Interviewer: A lone tryptophan lies at the binding site on our target, a universal stress protein from Pseudonocardiaceae.

The target sequence is: MSESRTIVVGVDGSAQSRAALRWALAEARPGDRVRAMLVRVRDELLPGTSYAIQPHGRIPVGDDSAYTGLLHSTVQETREPGAPEVEEVVLSGDPATELNKASADADLLVVGSHGARPLTELLVGSVATQVVRHAHCPVVVMTAHAAQ

The starting minibinder is: QFRPPRVAIFVDDDSILRLRRIDENRARVTIETANGSRVRDVRIEEDANGLRISPEDAAAIERQPALSRAQFDEARRRALQ

Structure prediction before any mutation:
Amino acid sequence: MSESRTIVVGVDGSAQSRAALRWALAEARPGDRVRAMLVRVRDELLPGTSYAIQPHGRIPVGDDSAYTGLLHSTVQETREPGAPEVEEVVLSGDPATELNKASADADLLVVGSHGARPLTELLVGSVATQVVRHAHCPVVVMTAHAAQ
Amino acid sequence: QFRPPRVAIFVDDDSILRLRRIDENRARVTIETANGSRVRDVRIEEDANGLRISPEDAAAIERQPALSRAQFDEARRRALQ
């Protein structure tokens, strides 16, 4: 490949998303950019509180530091010596929408999925399904079994 | 403006499958094996929460032998080209 690439990785703290990031870092070549994107789901308050339920428990509304920390820890735990630098991006919104938007400026999108064998259950989950359906670049899906 | 074809590559512990949608009900699947790639057109079903290959076409796809690390790395490179 004579031109550098941008590889976008969806990160949500799961083992599958770590496998996706690991795969992307192993795939990257000198000059490639790797962008790890964590899209936090829109905050909906628990009744009578200033907290929202998120994949990582109860988080104060408007507190991006927990998500920034989660993304950073995931990247640091996954990178090996000599690996490319990773651009870390935290956004708020719908994960499929934001990943698909980012795919328009990417050469490859890498995501994790709870999909499994048999092939009668190739993809499981709305984010991965919508990304595969609508992305503007090729998509790599790391399944649950690839999370070694 | 030019758009590349939409392609999904499914990576498991010991298998790689490349899927390119033909239309809403069919896809072309390339299955990586130790002896090279095999291509098959399959029927698919999709809803908001999943994508499935039809039972008949899924049964027709043979279980592939586990790939060695070297074979897996080579198959990965082929699937991205």

How do they meet?

Designer: Every structure and binding effect here is computed, and none is measured. The binder's first strand pairs with target Val139 to Thr143, its fifth runs along target Leu119 to Leu123, and its second helix covers that tryptophan, target Trp23. Edits are always to the binder, and residues numbered above 100 are always the target's. Each design is compared with its parent, the best so far.

Interviewer: Would you keep Phe10His or drop it?

Designer: Drop it; predicted binding suffers badly. Phe10 nestles against target Leu122, Leu123 and Val141, and with histidine no reliable complex emerges. A more polar ring probably suits that greasy patch poorly.

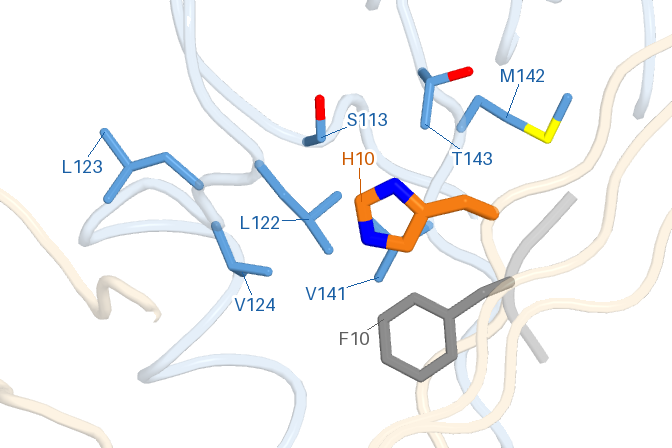
Phe10His near target Leu122, Leu123 and Val141, with the old side chain gray, the new one orange and target residues blue. Only one of the repeated predictions is pictured each time, with dashes for its possible hydrogen bonds; the description keeps to bonds found in a majority of the models.

Interviewer: Is the interaction likely to be reinforced by Val11Tyr with Asp13Ser?

Designer: No, it is predicted to be severely undermined. Val11 hydrogen-bonds through its backbone to target Val141 and Thr143 and touches Met142, while Asp13 meets His145. The variant cannot be placed with confidence. Tyrosine may be too bulky, but either edit could be responsible.

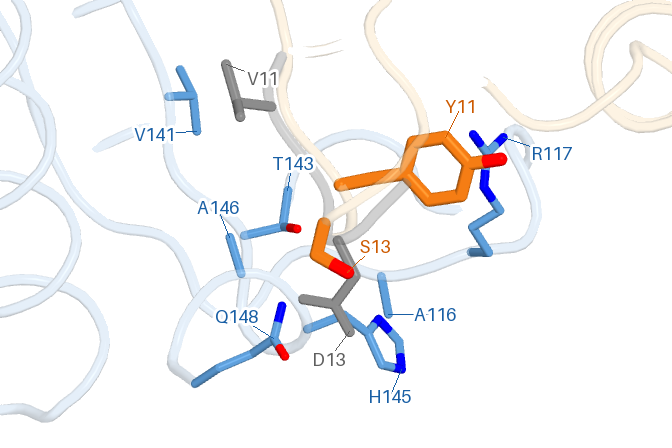
Val11Tyr and Asp13Ser laid onto the parent's pose, near target Val141, Thr143 and His145.

Interviewer: Is the effect of Glu46Arg on affinity positive, negative or null?

Designer: Strongly negative in the prediction. Glu46 rests against target Thr129, and arginine leaves the docking uncertain. Target Arg133 is nearby, so charge repulsion is a plausible cause.

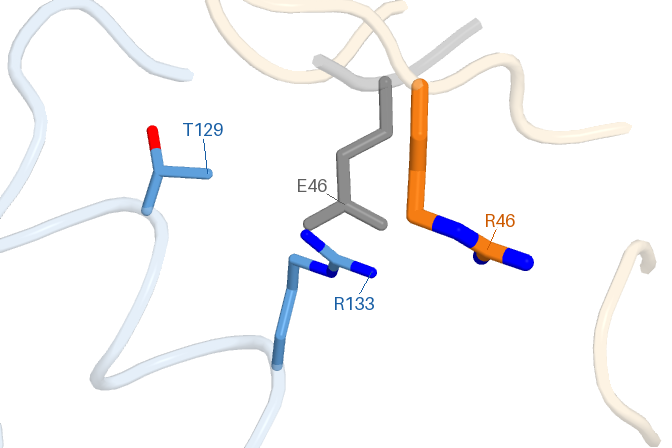
Glu46Arg beside target Thr129 and Arg133.

Interviewer: Could Leu19Lys give a tighter hold?

Designer: No, a far looser one is expected. Leu19, in the second strand, only grazes target Leu122, yet lysine yields no dependable arrangement. That contact hardly explains the loss; perhaps a charge disturbs the binder's own packing.

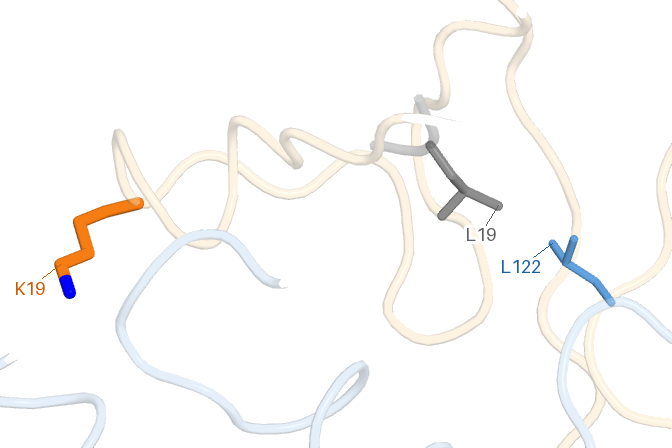
Leu19Lys laid onto the parent's pose, near target Leu122.

Interviewer: Pick the word for Arg6Pro with Ala70Glu: stronger or weaker?

Designer: Stronger, as modelled, so this becomes the parent. Loop residue Arg6 hydrogen-bonds to the backbone of target Arg133; proline instead lies against Ala135, His136, Cys137 and Pro138. Binder Pro5 gains contact with Arg133, and Val7 with Pro138. Position 70, in the second helix, has no lasting target contact either way. A stiffer, better-fitting loop may explain the gain, though neither edit is tested alone.

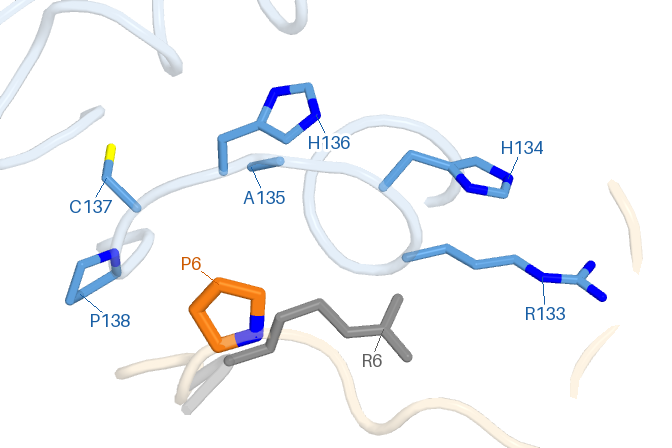
Arg6Pro alongside target Arg133 to Pro138.

Interviewer: Keep or drop Val7Pro with Phe72Leu?

Designer: Keep it as the new parent; predicted binding improves. Pro7 retains valine's backbone hydrogen bond to target Val139 and adds no contact, while neither residue at helix position 72 steadily touches the target. The contacts don't explain the improvement.

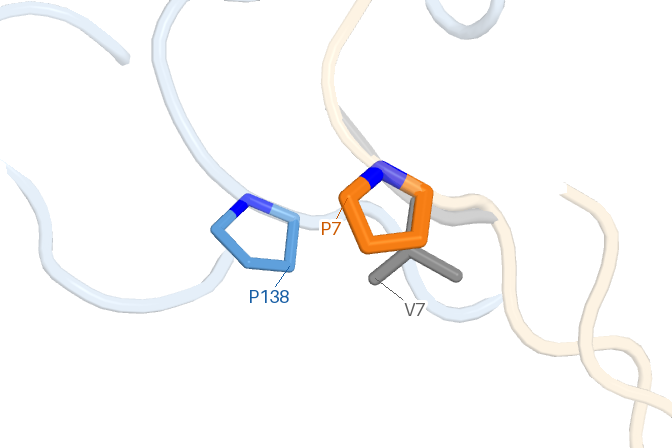
Val7Pro next to target Pro138.

Interviewer: Are Asp12Glu and Glu46Lys likely to reinforce the interaction?

Designer: No, the prediction has it greatly undermined. In the parent, Asp12 touches target His145 and Glu46 touches Thr129; the variant has no trustworthy placement. A positive charge at 46 again accompanies a loss, although Asp12Glu may contribute.

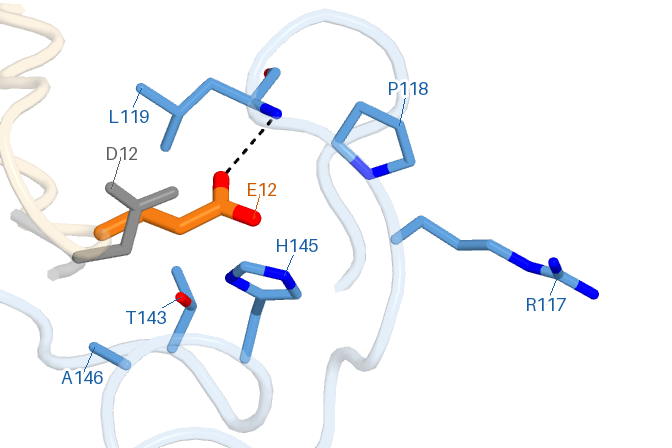
Asp12Glu near target Arg117, Thr143 and His145.

Interviewer: Positive, negative or null for Asp14Gly with Ser54Glu?

Designer: The computed effect is sharply negative. Asp14 and Ser54 merely brush target His145 and Thr120, respectively, yet no convincing complex remains. Such light contacts offer little explanation, though both residues sit in loops whose shape might matter.

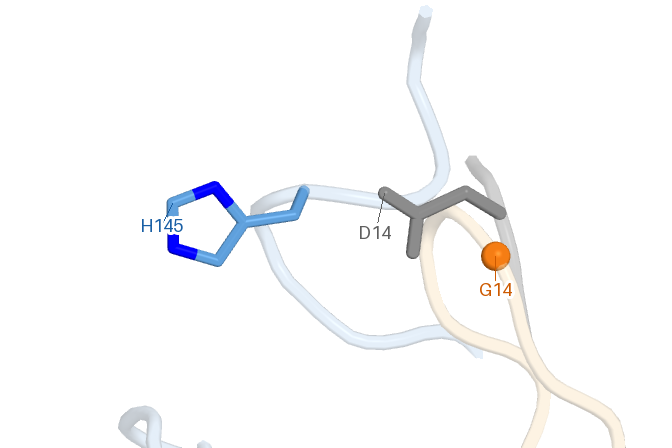
Asp14Gly near target His145.

Interviewer: Could Glu32Phe tighten the hold?

Designer: Yes, a tighter hold is predicted, and this becomes the parent. Neither side chain at this third-strand position makes sustained contact with the target, so the interface gives no reason. Phenylalanine favors strands and might steady the binder's sheet.

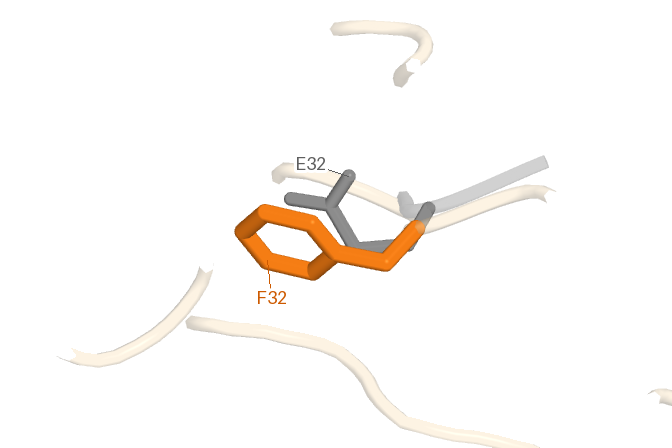
Glu32Phe, with no target residue close enough to draw.

Interviewer: Stronger or weaker with Phe10Gln and Ala48Leu?

Designer: Much weaker, by prediction. Phe10 occupies its hydrophobic patch, and loop residue Ala48 makes a backbone hydrogen bond to target Gln130. With both replaced, the binding mode is unresolved. Polar glutamine is a suspect, as histidine is, but its effect isn't isolated.

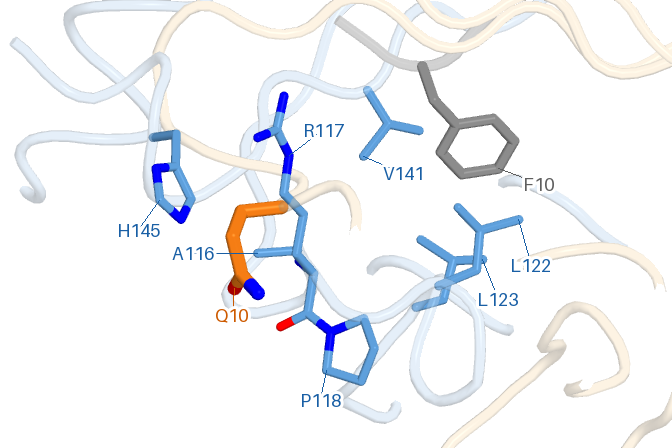
Phe10Gln laid onto the parent's pose, near target Leu122, Leu123 and Val141.

Interviewer: Would you keep Pro6Arg with Asn49Asp?

Designer: Drop it; modelled binding suffers heavily. Arginine still reaches target His136 and Cys137 but gives up Ala135 and Pro138. Asp49 only skims the target, losing asparagine's backbone bond to Gly125. The backbone bonds from binder Gly50 to Thr129 and Leu51 to Leu122 also go, so two regions seem to loosen together.

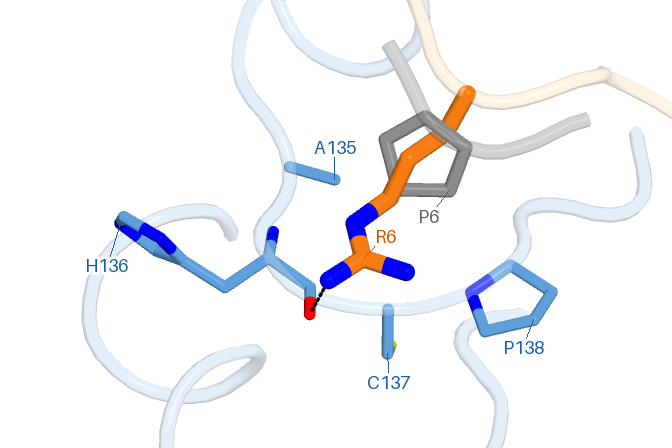
Pro6Arg alongside target Ala135 to Pro138.

Interviewer: Would Ala8Val with Val11Ala reinforce the interaction?

Designer: No, it is expected to be undermined. Position 8 still touches target Val132, and position 11 keeps its backbone bonds and Met142 contact. Unchanged partners leave the cause open: valine may crowd one spot, or alanine underfill the other.

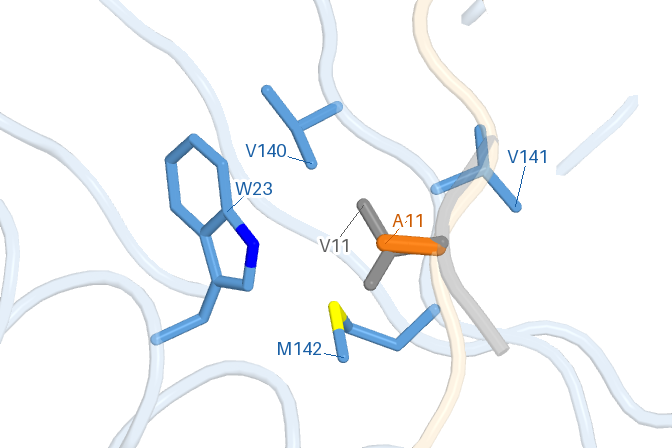
Val11Ala near target Trp23 and Val140 to Met142.

Interviewer: What is the effect on affinity of Phe10Leu with Leu51Phe?

Designer: Negative, as computed. Both parent residues press on target Leu122 and Leu123. Leu10 touches Leu119 and Val141, while Phe51 keeps only Leu123. Binder Ile53 shifts from Leu122 toward Thr120, and Asn49 and Gly50 lose their backbone bonds. Where the ring sits apparently matters, even with composition unchanged.

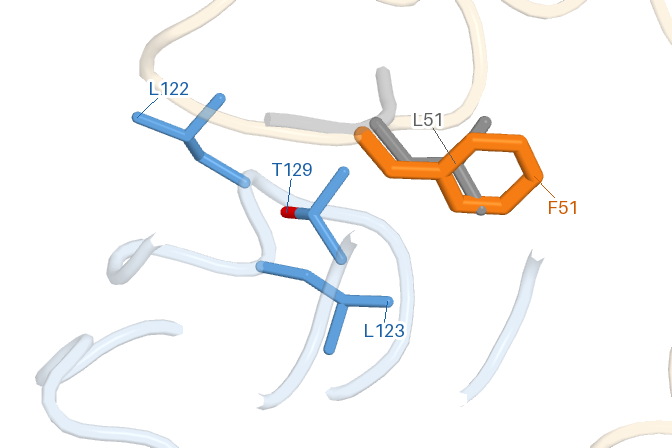
Leu51Phe near target Leu122, Leu123 and Thr129.

Interviewer: Could Gln64Val give a tighter hold?

Designer: No, the predicted hold stays similar, and the parent stays. This loop position has no persistent target contact before or after. Binder Leu17 loses touch with Leu119, at no evident cost.

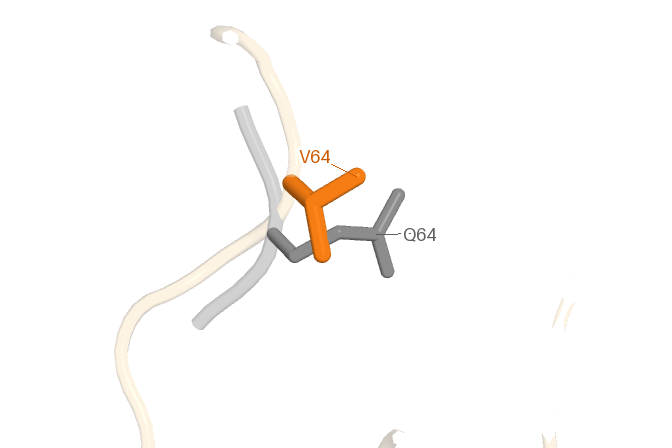
Gln64Val, with no target residue near enough to show.

Interviewer: Stronger or weaker with Pro7Val and Phe10Pro?

Designer: Far weaker in the prediction. Pro7 meets target Pro138 and Val139, and Phe10 meets Leu122, Leu123 and Val141; the variant finds no credible fit. Proline at 10 removes the aromatic ring and probably distorts the strand, though reverting position 7 may also cost something.

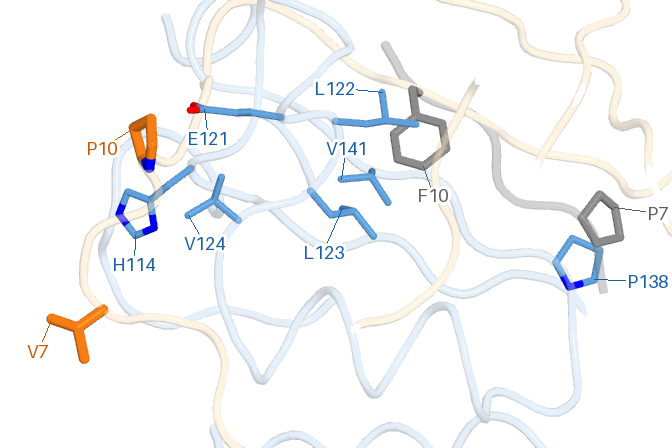
Phe10Pro and Pro7Val laid onto the parent's pose, near target Leu122, Leu123, Pro138 and Val141.

Interviewer: Keep or drop Phe10Tyr with Val11Leu?

Designer: Drop it; expected binding falls steeply. Tyr10 keeps phenylalanine's partners, Leu11 adds target Trp23, and binder Arg52 gains Glu121. But Asn49, Gly50 and Leu51 lose backbone bonds to Gly125, Thr129 and Leu123, respectively. The extra bulk may pry that neighboring stretch away.

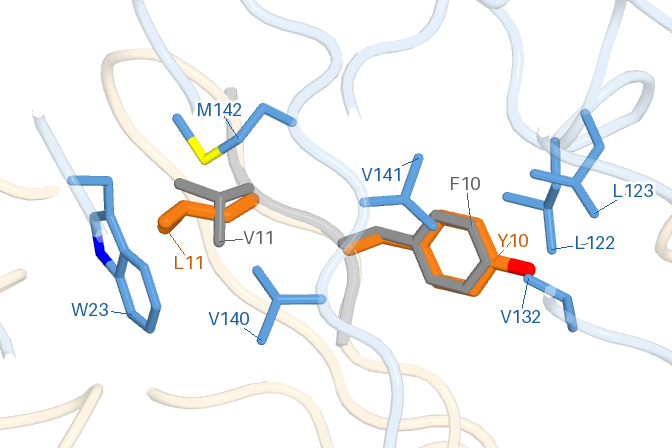
Val11Leu and Phe10Tyr near target Trp23, Leu122, Leu123 and Met142.

Interviewer: Which design is best overall?

Designer: The one carrying Arg6Pro, Val7Pro, Glu32Phe, Ala70Glu and Phe72Leu. It is predicted to bind far better than the start, with a confidently modelled interface.

Its sequence is: QFRPPPPAIFVDDDSILRLRRIDENRARVTIFTANGSRVRDVRIEEDANGLRISPEDAAAIERQPALSREQLDEARRRALQ

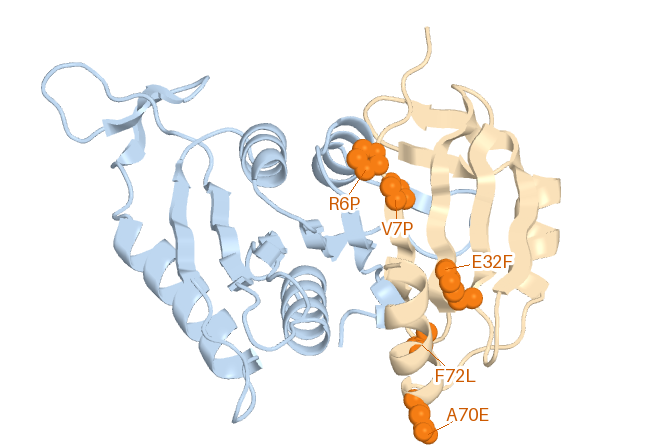
The whole final complex, target pale blue and binder pale orange, with side chains that differ from the start as orange spheres.

Interviewer: What does this target want from a binder?

Designer: The predictions favor two stretches of backbone pairing: binder positions 7, 9 and 11 with target Val139, Val141 and Thr143, and positions 49 and 51 with Gly125, Leu122 and Leu123. These go with closely fitted hydrophobic side chains: Phe10 and Leu51 against the leucine pair, small Ala8 and medium-sized Val11.

Around them, the predictions favor prolines at 6 and 7 beside target Pro138, and acidic Glu46, which forms a salt bridge with Arg133 in the best design. Binder Arg76 and Leu80 cover target Trp23 and Glu27, though no edit tests them. Away from the interface, Phe32 helps.

They argue against polar residues or proline at 10, positive charge at 19 or 46, resizing the first strand's central side chains, and edits that cost the backbone bonds at 49 to 51.